# Side-chain changes in a nanobody designed against a Variovorax 2Fe-2S ferredoxin

The starting design was a 115-residue nanobody (VHH) that could not be placed reliably on its target, a 2Fe-2S ferredoxin from an unclassified Variovorax. All structures and binding changes described here were predicted by a computational model, and none was measured.

Target sequence: MPIVHVTLPSGKPTELEVEAGSTFMRAAVDAATDGIIGECGGAAMCGTCHVLVHADWLSRLPGMSQNEDELLDCTAAARQPNSRLGCQLRITADLDGLQLTLPDRQR

Starting design: QVQLVESGGGLVQAGGSLRLSCAASGFTVRNYNMYWYRQAPGKEREWVAAILIFGDRTEYADSVKGRFTISRDNAKNTVYLQMNSLKPEDTAVYYCYVMLRREYWGQGTQVTVSA

Modelled complex:
């Protein structure tokens, strides 16, 4: 089962087990991870699953859709070059060890 | 080869101050989240502070907030933990930590705060 390394909004590092094929947002919501809301349930209509992807992992992620790109300009925490939406991050076996930092707020 | 080397620990009276250093090699501290942990005798290792790469945000455990300050000097590739208003309960071995492709820990530095 892939492990995602998550730095919480508090700054505390933690690990989240994600079933392969599931999104990061789904796993984080199911585990009640502090710092992920997922208000729209993964429909990519809200910015409440904003994550910051560690530079070593950026090139391994799928490309961003126009919808994700537009939503990232509206997130509560300011968008950065490595911003993604957690509902758009499907965790496959090749992403085992993925490193994410959660912004200090989602709303 | 990745290496973290802590220094600056010692014996200090309650109310005193110490500055810990974590000299890093094999990677650039500016590019990674860096953390301090501590482990008191008979207790689990606990997170103390983080300095995050995005926005240079710093975060602290509630028990040290307002007393400890994490910082980094990118030119020296070094992370610091300034510890003020030390209490006997701050007595622990302090460790520097980073997660690259795998986790790396320093050897630890002992901080002892006498009443």
């Amino acid at each position: 089962m892939p492990i995602v390394h998550v730095t919480l909004p508090s700054g505390k590092p933690t690990e989240l087990e994600v079933e392969a094929g599931s999104t990061f947002m789904r796993a984080a919501v199911d585990a009640a991870t502090d710092g992920i809301i997922g208000e729209c349930g993964g429909a990519a209509m809200c910015g409440t699953c904003h994550v910051l992807v560690h530079a070593d992992w950026l090139s391994r992620l799928p490309g961003m859709s126009q919808n994700e790109d537009e939503l990232l300009d509206c997130t509560a925490a300011a968008r950065q070059p490595n911003s993604r939406l957690g509902c758009q991050l499907r965790i496959t076996a090749d992403l085992d060890g993925l490193q994410l930092t959660l912004p200090d707020r989602q709303r | 080869q990745v290496q973290l080397v802590e220094s600056g620990g010692g014996l200090v009276q309650a109310g005193g101050s110490l500055r810990l250093s974590c000299a890093a090699s094999g990677f650039t501290v500016r590019n990674y989240n860096m953390y301090w942990y501590r482990q008191a005798p008979g207790k689990e290792r606990e997170w103390v502070a983080a300095i995050l790469i995005f926005g240079d945000r710093t975060e602290y455990a509630d028990s040290v907030k307002g007393r400890f300050t994490i910082s980094r000097d990118n030119a020296k590739n070094t992370v610091y933990l300034q510890m003020n208003s030390l209490k006997p309960e701050d007595t622990a071995v302090y460790y520097c930590y980073v997660m690259l492709r795998r986790e790396y820990w320093g050897q630890g530095t002992q901080v002892t705060v006498s009443a």

Residues are numbered sequentially along each chain, without an antibody numbering scheme. Each trial was made on the running best, and its changes were carried forward only if predicted binding improved.

## 1. Tyr35→Met

The change Tyr35→Met, in the binder's CDR1, reduced predicted binding. It exchanged an aromatic ring and its hydroxyl for a flexible thioether. Neither design had a well-defined position on the target, so the loss could not be traced to a contact.

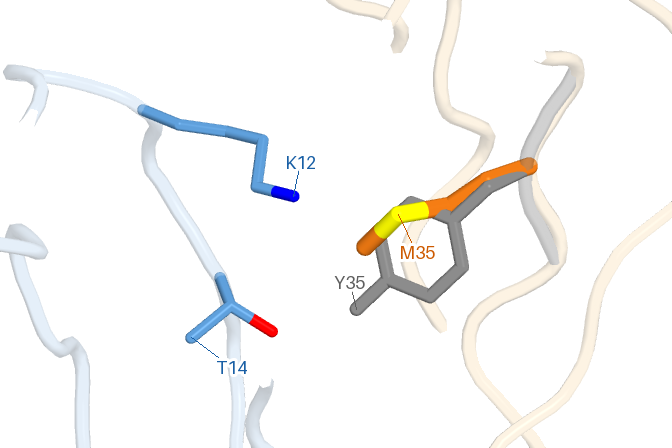
Tyr35→Met near target Lys12 and Thr14, with the earlier binder overlaid on the variant's pose, the old side chain in gray, the new in orange and target residues in blue. Each close-up shows one of several predicted models, with close polar atoms joined by dashes; the text counts only contacts that most of the models share.

## 2. Arg101→Glu

With Arg101→Glu in CDR3, predicted affinity was lower than for the starting design. The side chain went from positive to negative, but the binder's placement remained uncertain and offered no structural explanation.

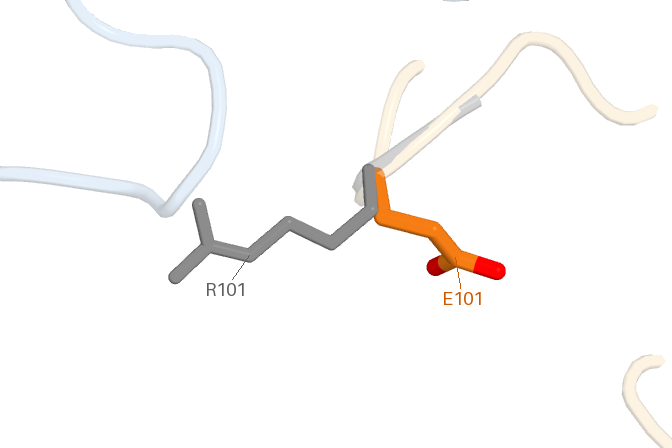
Arg101→Glu, with the earlier binder overlaid on the variant's pose and no target residue near enough to draw.

## 3. Glu59→Asp

Glu59→Asp in CDR2 made the modelled interaction weaker. Aspartate kept the negative charge on a side chain one methylene shorter. Reach may therefore have mattered, although neither design was docked reliably enough to show it.

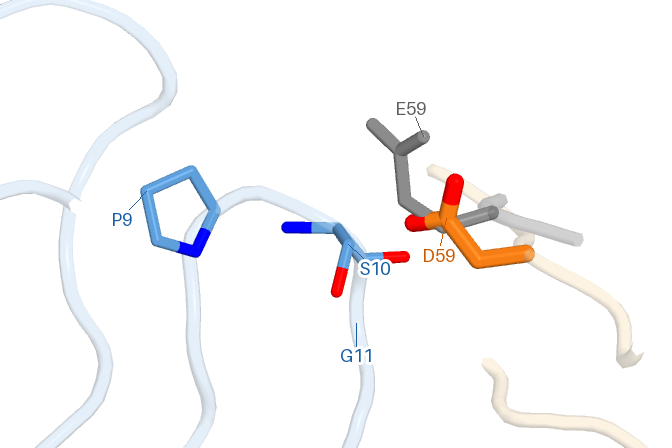
Glu59→Asp beside target Pro9, Ser10 and Gly11.

## 4. Tyr32→Asn and Phe54→Trp

Together, Tyr32→Asn in CDR1 and Phe54→Trp in CDR2 improved predicted binding. The binder now adopted a defined pose, in which its Trp54 lay against Leu52 on a target strand and against Gln80 and Pro103 in target loops. Binder Asn32 made no consistent contact.

The broad indole ring may have helped to seat CDR2, but removing Tyr32 could also have contributed, and neither change was tested alone. Both entered the running best.

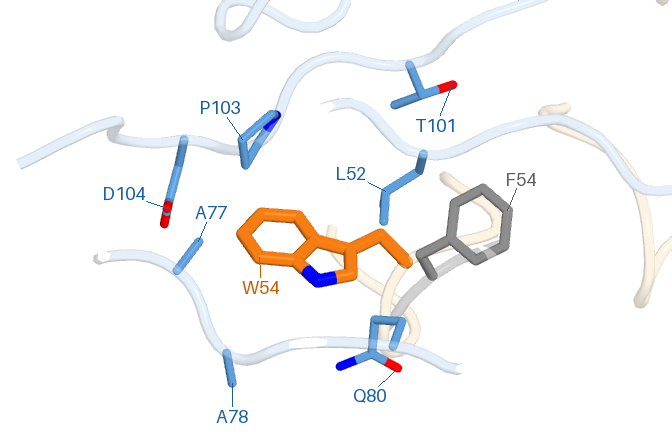
Phe54→Trp among target residues including Leu52, Gln80 and Pro103.

## 5. Trp54→Asp

Predicted affinity was higher after Trp54→Asp, at the same CDR2 position. The smaller side chain stayed against target Leu52, gave up the contact with Pro103, and formed a hydrogen bond to Gln80, which tryptophan had only rested against.

A carboxylate is a good acceptor for a glutamine amide, so this site appeared to reward a well-placed polar group more than bulk. Asp54 was carried forward with Asn32.

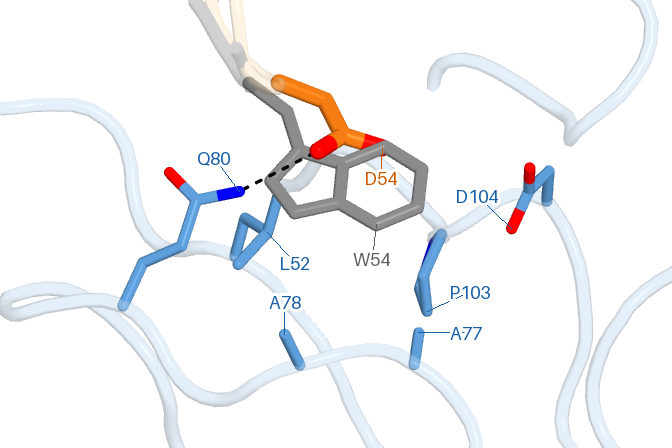
Trp54→Asp with nearby target residues including Leu52, Gln80, Pro103 and Asp104.

## 6. Gly55→Pro

Gly55→Pro in CDR2 sharply reduced predicted binding. The glycine had only grazed target Gln80, yet with proline the binder no longer had a dependable pose. Glycine permits backbone angles that the proline ring forbids, so the change probably distorted the turn presenting the neighbouring Asp54.

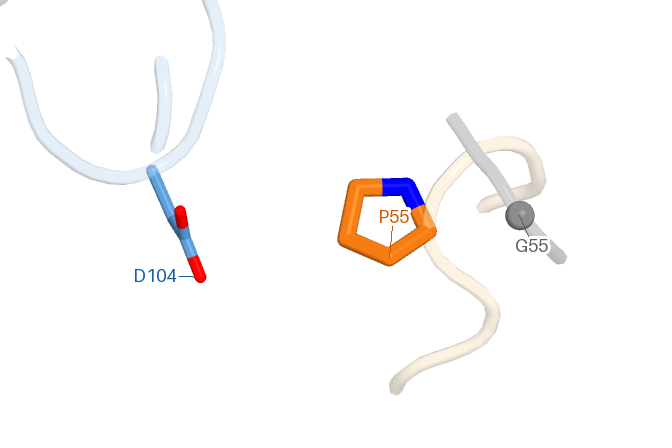
Gly55→Pro near target Asp104.

## 7. Glu103→Arg

The modelled interaction got stronger with Glu103→Arg in CDR3. The glutamate had lacked a stable partner, whereas arginine formed a salt bridge with Glu15 on a target strand. Elsewhere, binder Ile53 came against target Thr101, and binder Met99 lost its packing with target Gln99.

Turning a negative side chain into a positive one within reach of an acidic residue was the likeliest source of the gain. Arg103 joined the running best.

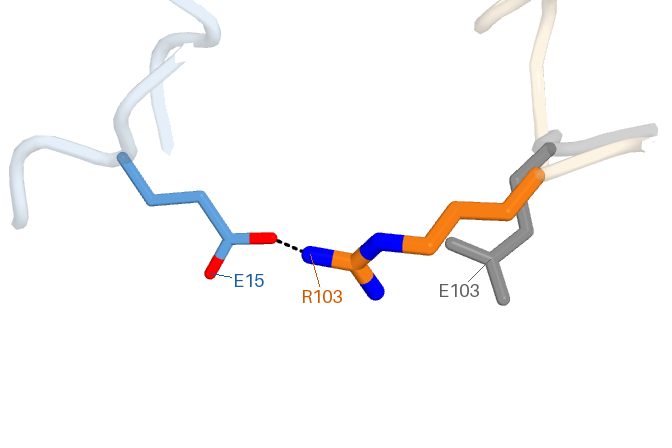
Glu103→Arg and target Glu15.

## 8. Glu59→Ser

The CDR2 change Glu59→Ser lowered predicted affinity. Glutamate had lain along target Ser10 and Gly11, and serine replaced that contact with a hydrogen bond to the Ser10 backbone. Binder Trp47 and Ala50 both lost touch with target Gly11, while binder Asp54 came close to the like-charged target Asp104.

The new hydrogen bond apparently did not make up for the looser fit. As with aspartate in trial 3, a shorter side chain served less well here.

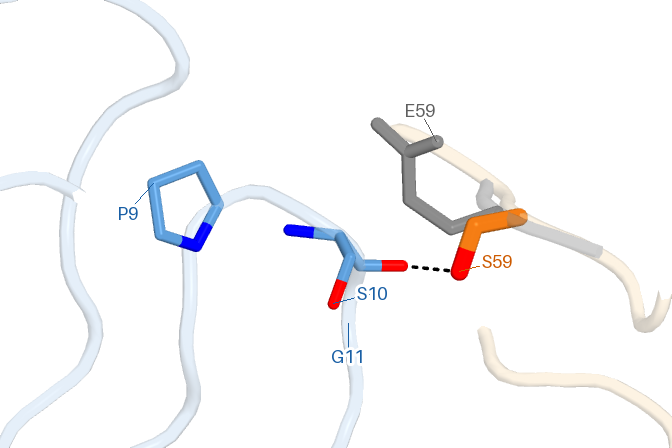
Glu59→Ser beside target Pro9, Ser10 and Gly11.

## 9. Arg57→Lys and Arg101→Tyr

Combining Arg57→Lys in CDR2 with Arg101→Tyr in CDR3 made the modelled interaction much weaker. Binder Arg57 had donated hydrogen bonds to the backbone of target Pro9 and Leu102 and rested against Asp104. Binder Arg101 had sat near the similarly charged Arg60 in a target helix. The variant could not be positioned with confidence.

Lysine keeps the charge but lacks the spread of donors in a guanidinium group, which may have outweighed any relief of repulsion at position 101. The trial did not separate the two effects.

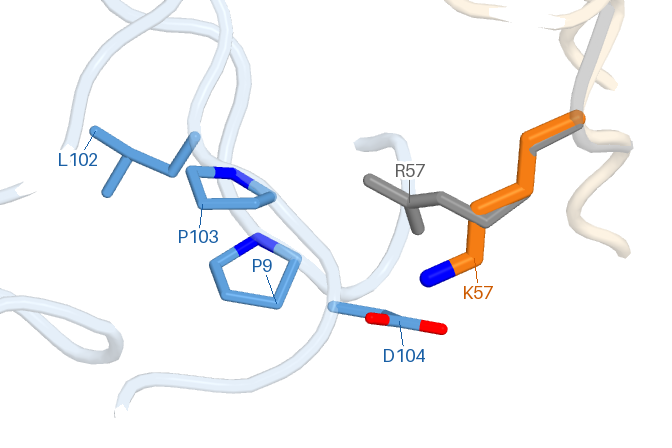
Arg57→Lys, with the variant overlaid on the earlier pose, near target Pro9, Leu102, Pro103 and Asp104.

## 10. Asp54→Asn

Predicted binding was greatly reduced by Asp54→Asn in CDR2. Asparagine still touched target Leu52 and Gln80, but its hydrogen bond went to Asn82 instead of Gln80. Binder Asn33 gained a hydrogen bond to target His54, binder Trp47 reached target Pro13, and binder Ile53 left target Thr101.

The two side chains are almost the same size, which pointed to the carboxylate and its bond to Gln80 as the useful features. The contacts alone did not explain so large a loss.

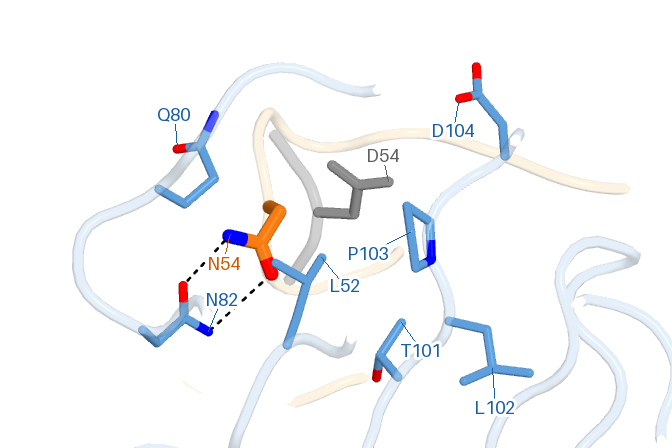
Asp54→Asn among target residues including Leu52, Gln80 and Asn82.

## 11. Met99→Trp

Met99→Trp in CDR3 gave higher predicted affinity. Methionine had touched target His5 and made a hydrogen bond through its backbone to Gln99. Tryptophan spread across target Ile3, His5, Glu15, Gly97 and Gln99, and hydrogen-bonded to the Gly97 backbone. Binder Tyr35 also came against target His5, and the framework residues Tyr37 and Trp47 met target Pro13, although binder Ile53 lost its contact with target Thr101.

This mostly strand-built surface seemed to suit a large, flat ring carrying its own hydrogen-bond donor. Trp99 was retained alongside Asn32, Asp54 and Arg103.

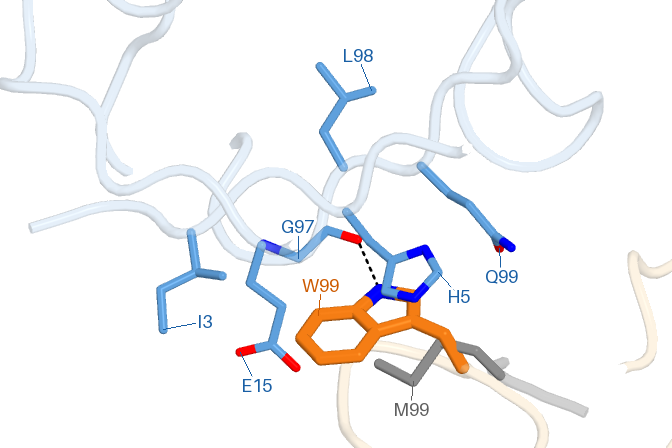
Met99→Trp with target Ile3, His5, Glu15, Gly97, Leu98 and Gln99.

## 12. Asp54→Trp and Trp99→Val

When Asp54→Trp in CDR2 was paired with Trp99→Val in CDR3, predicted affinity was far lower. Trp54 contacted target His50, Leu52, Gln80 and Pro103 but lacked the hydrogen bond to Gln80. Val99 reached only target His5 and Gln99, with a backbone hydrogen bond to the latter. Target His5 lost its packing with binder Tyr35 and its hydrogen bond with binder Tyr97, which now touched target Pro13.

Each change removed a residue that had earlier helped on its own, so both plausibly contributed, in unknown proportions.

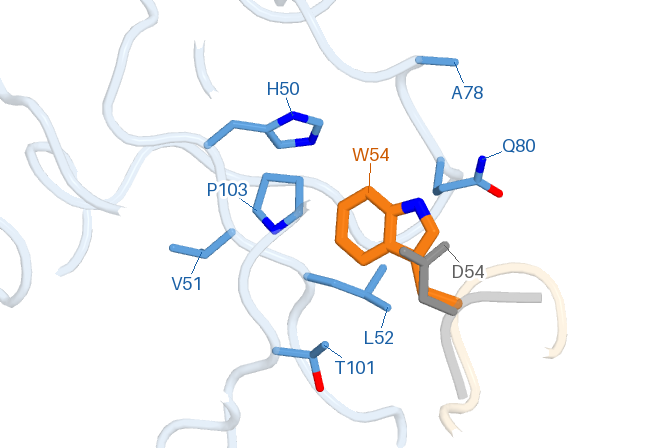
Asp54→Trp among target residues including His50, Leu52, Gln80 and Pro103.

## 13. Glu59→Ser in the presence of Trp99

Glu59→Ser, now made on the running best containing Trp99, reduced predicted binding. Serine again traded contact along target Ser10 and Gly11 for a hydrogen bond to the Ser10 backbone. This time no other contacts shifted, which suggested that the glutamate's own fit against this stretch was worth more than the bond replacing it.

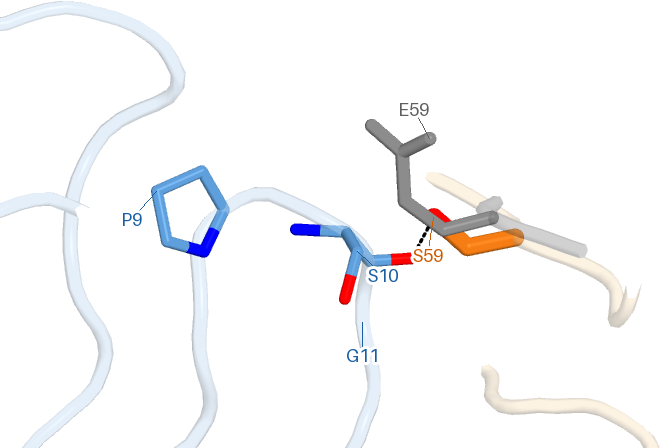
Glu59→Ser in the Trp99 design, beside target Pro9, Ser10 and Gly11.

## 14. Ala50→Asp

The modelled interaction became much weaker with Ala50→Asp in CDR2. The alanine methyl group had fitted against target Gly11. Aspartate formed a salt bridge with target Lys12, but the binder sat in a different pose.

Glycine allows a very close approach to the target backbone, probably leaving little room for a larger, charged group that needs hydration. The salt bridge thus came with the loss of the earlier arrangement.

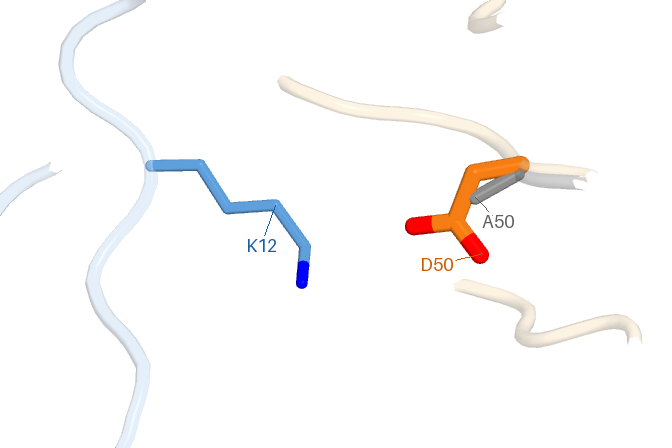
Ala50→Asp near target Lys12, with the earlier binder overlaid on the variant's pose.

## 15. Leu100→Arg

In CDR3, Leu100→Arg lowered predicted affinity. Leucine had made no lasting contact with the target, and arginine formed a salt bridge with target Asp56. The adjacent binder Trp99 gained a backbone hydrogen bond to target Gln99 but no longer covered Ile3.

An exposed salt bridge often yields little, because both partners must shed water. Here it may also have drawn Trp99 out of its preferred position.

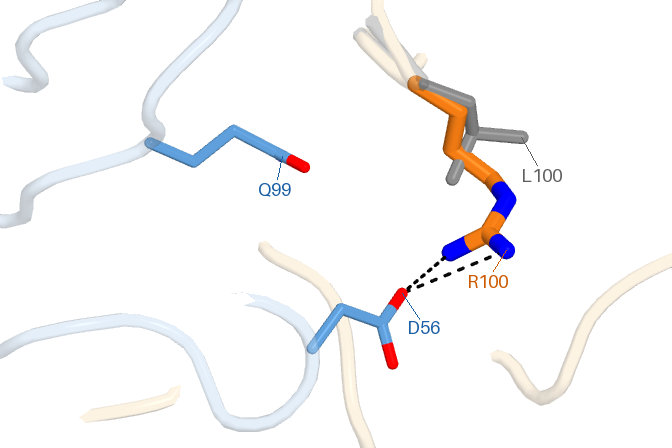
Leu100→Arg with target Asp56 and Gln99.

## 16. Leu52→His

Leu52→His in the binder's CDR2 caused a large reduction in predicted binding. Leucine had sat against Thr7 on a target strand, whereas histidine only brushed Thr7 and Gly11. Binder Asn33 lost its hydrogen bonds to target Thr7 and Thr101 and its contact with His54. Binder Arg103 gained packing against target Glu15.

The flat, polar imidazole seemed a poor substitute for a branched aliphatic group, and the disturbance at Asn33 probably added to the cost.

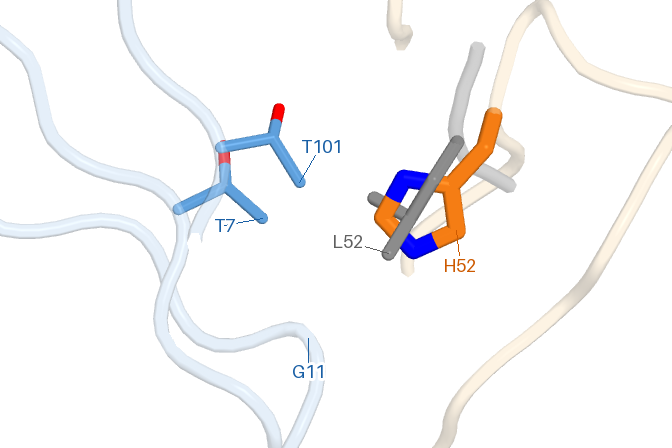
Binder Leu52→His with target Thr7, Gly11 and Thr101.

## 17. Arg57→Trp

After Arg57→Trp in CDR2, predicted affinity was much lower. The hydrogen bonds to the backbone of target Pro9 and Leu102 disappeared, as did the contact with Asp104, and tryptophan found no stable partner. Binder Asn33 again came away from target Thr7, His54 and Thr101. A new backbone hydrogen bond from binder Asn31 to target His54 and packing of binder Arg103 against target Glu15 did not compensate.

Arginine appeared to tie two target loops together in a way that an indole could not, a reading also consistent with trial 9.

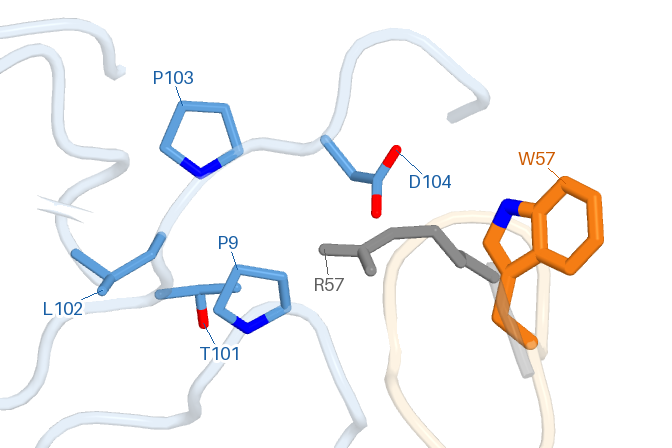
Arg57→Trp with target Pro9, Thr101, Leu102, Pro103 and Asp104.

## 18. Tyr35→Pro

Tyr35→Pro in CDR1 greatly weakened the modelled interaction. The tyrosine had lain against target His5 and Pro13 and hydrogen-bonded to Thr7, and the variant had no reliable placement. Proline offers neither an aromatic ring nor a hydroxyl, and it may also have disrupted the binder's own strand. The loss with methionine in trial 1 likewise fitted a preference for tyrosine.

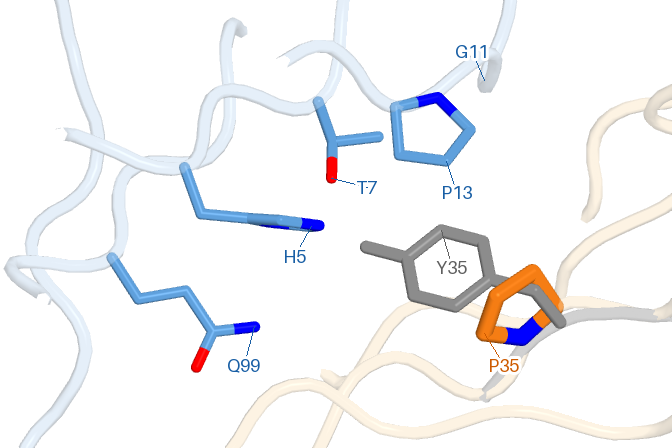
Tyr35→Pro, with the variant overlaid on the earlier pose, near target His5, Thr7, Gly11, Pro13 and Gln99.

## The resulting design and the target's preferences

The best design overall came from trial 11 and differed from the start by Tyr32→Asn, Phe54→Asp, Met99→Trp and Glu103→Arg. Its predicted binding was greatly improved over the starting design, and its interface was modelled with confidence.

Final design: QVQLVESGGGLVQAGGSLRLSCAASGFTVRNNNMYWYRQAPGKEREWVAAILIDGDRTEYADSVKGRFTISRDNAKNTVYLQMNSLKPEDTAVYYCYVWLRRRYWGQGTQVTVSA

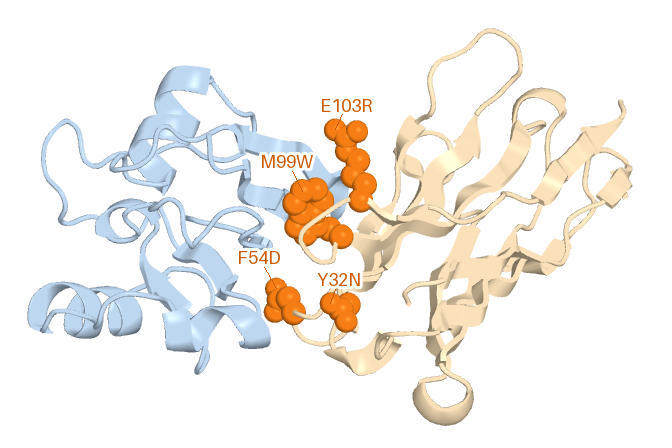
The whole final complex, with the target in pale blue, the binder in pale orange and the side chains that differ from the start as orange spheres.

The predictions favored aromatic cover over the target strands bearing Ile3, His5, Thr7 and Pro13. Binder Trp99 and Tyr35 each supplied a ring and a hydrogen bond, supported by Tyr37, Trp47 and Tyr97, which were never varied. Nearby, the preferred binder residues were a small Ala50 against target Gly11 and an aliphatic Leu52 against target Thr7.

Around this core, the predictions favored polar side chains with the right reach. These were binder Asp54 for target Gln80, Arg57 for the target backbone at Pro9 and Leu102, Glu59 along target Ser10 and Gly11, and Arg103 opposite target Glu15. Binder Asn33 was not varied, but the loss of its bonds to target Thr7 and Thr101 accompanied large reductions in predicted binding.

On the binder, the predictions disfavored proline at 35 or 55, aspartate at 50, histidine at 52, an amide or indole in place of Asp54, tryptophan at 57 and shorter side chains at 59. They gave no net reward for a new salt bridge that came with a changed pose or a poorer fit of Trp99.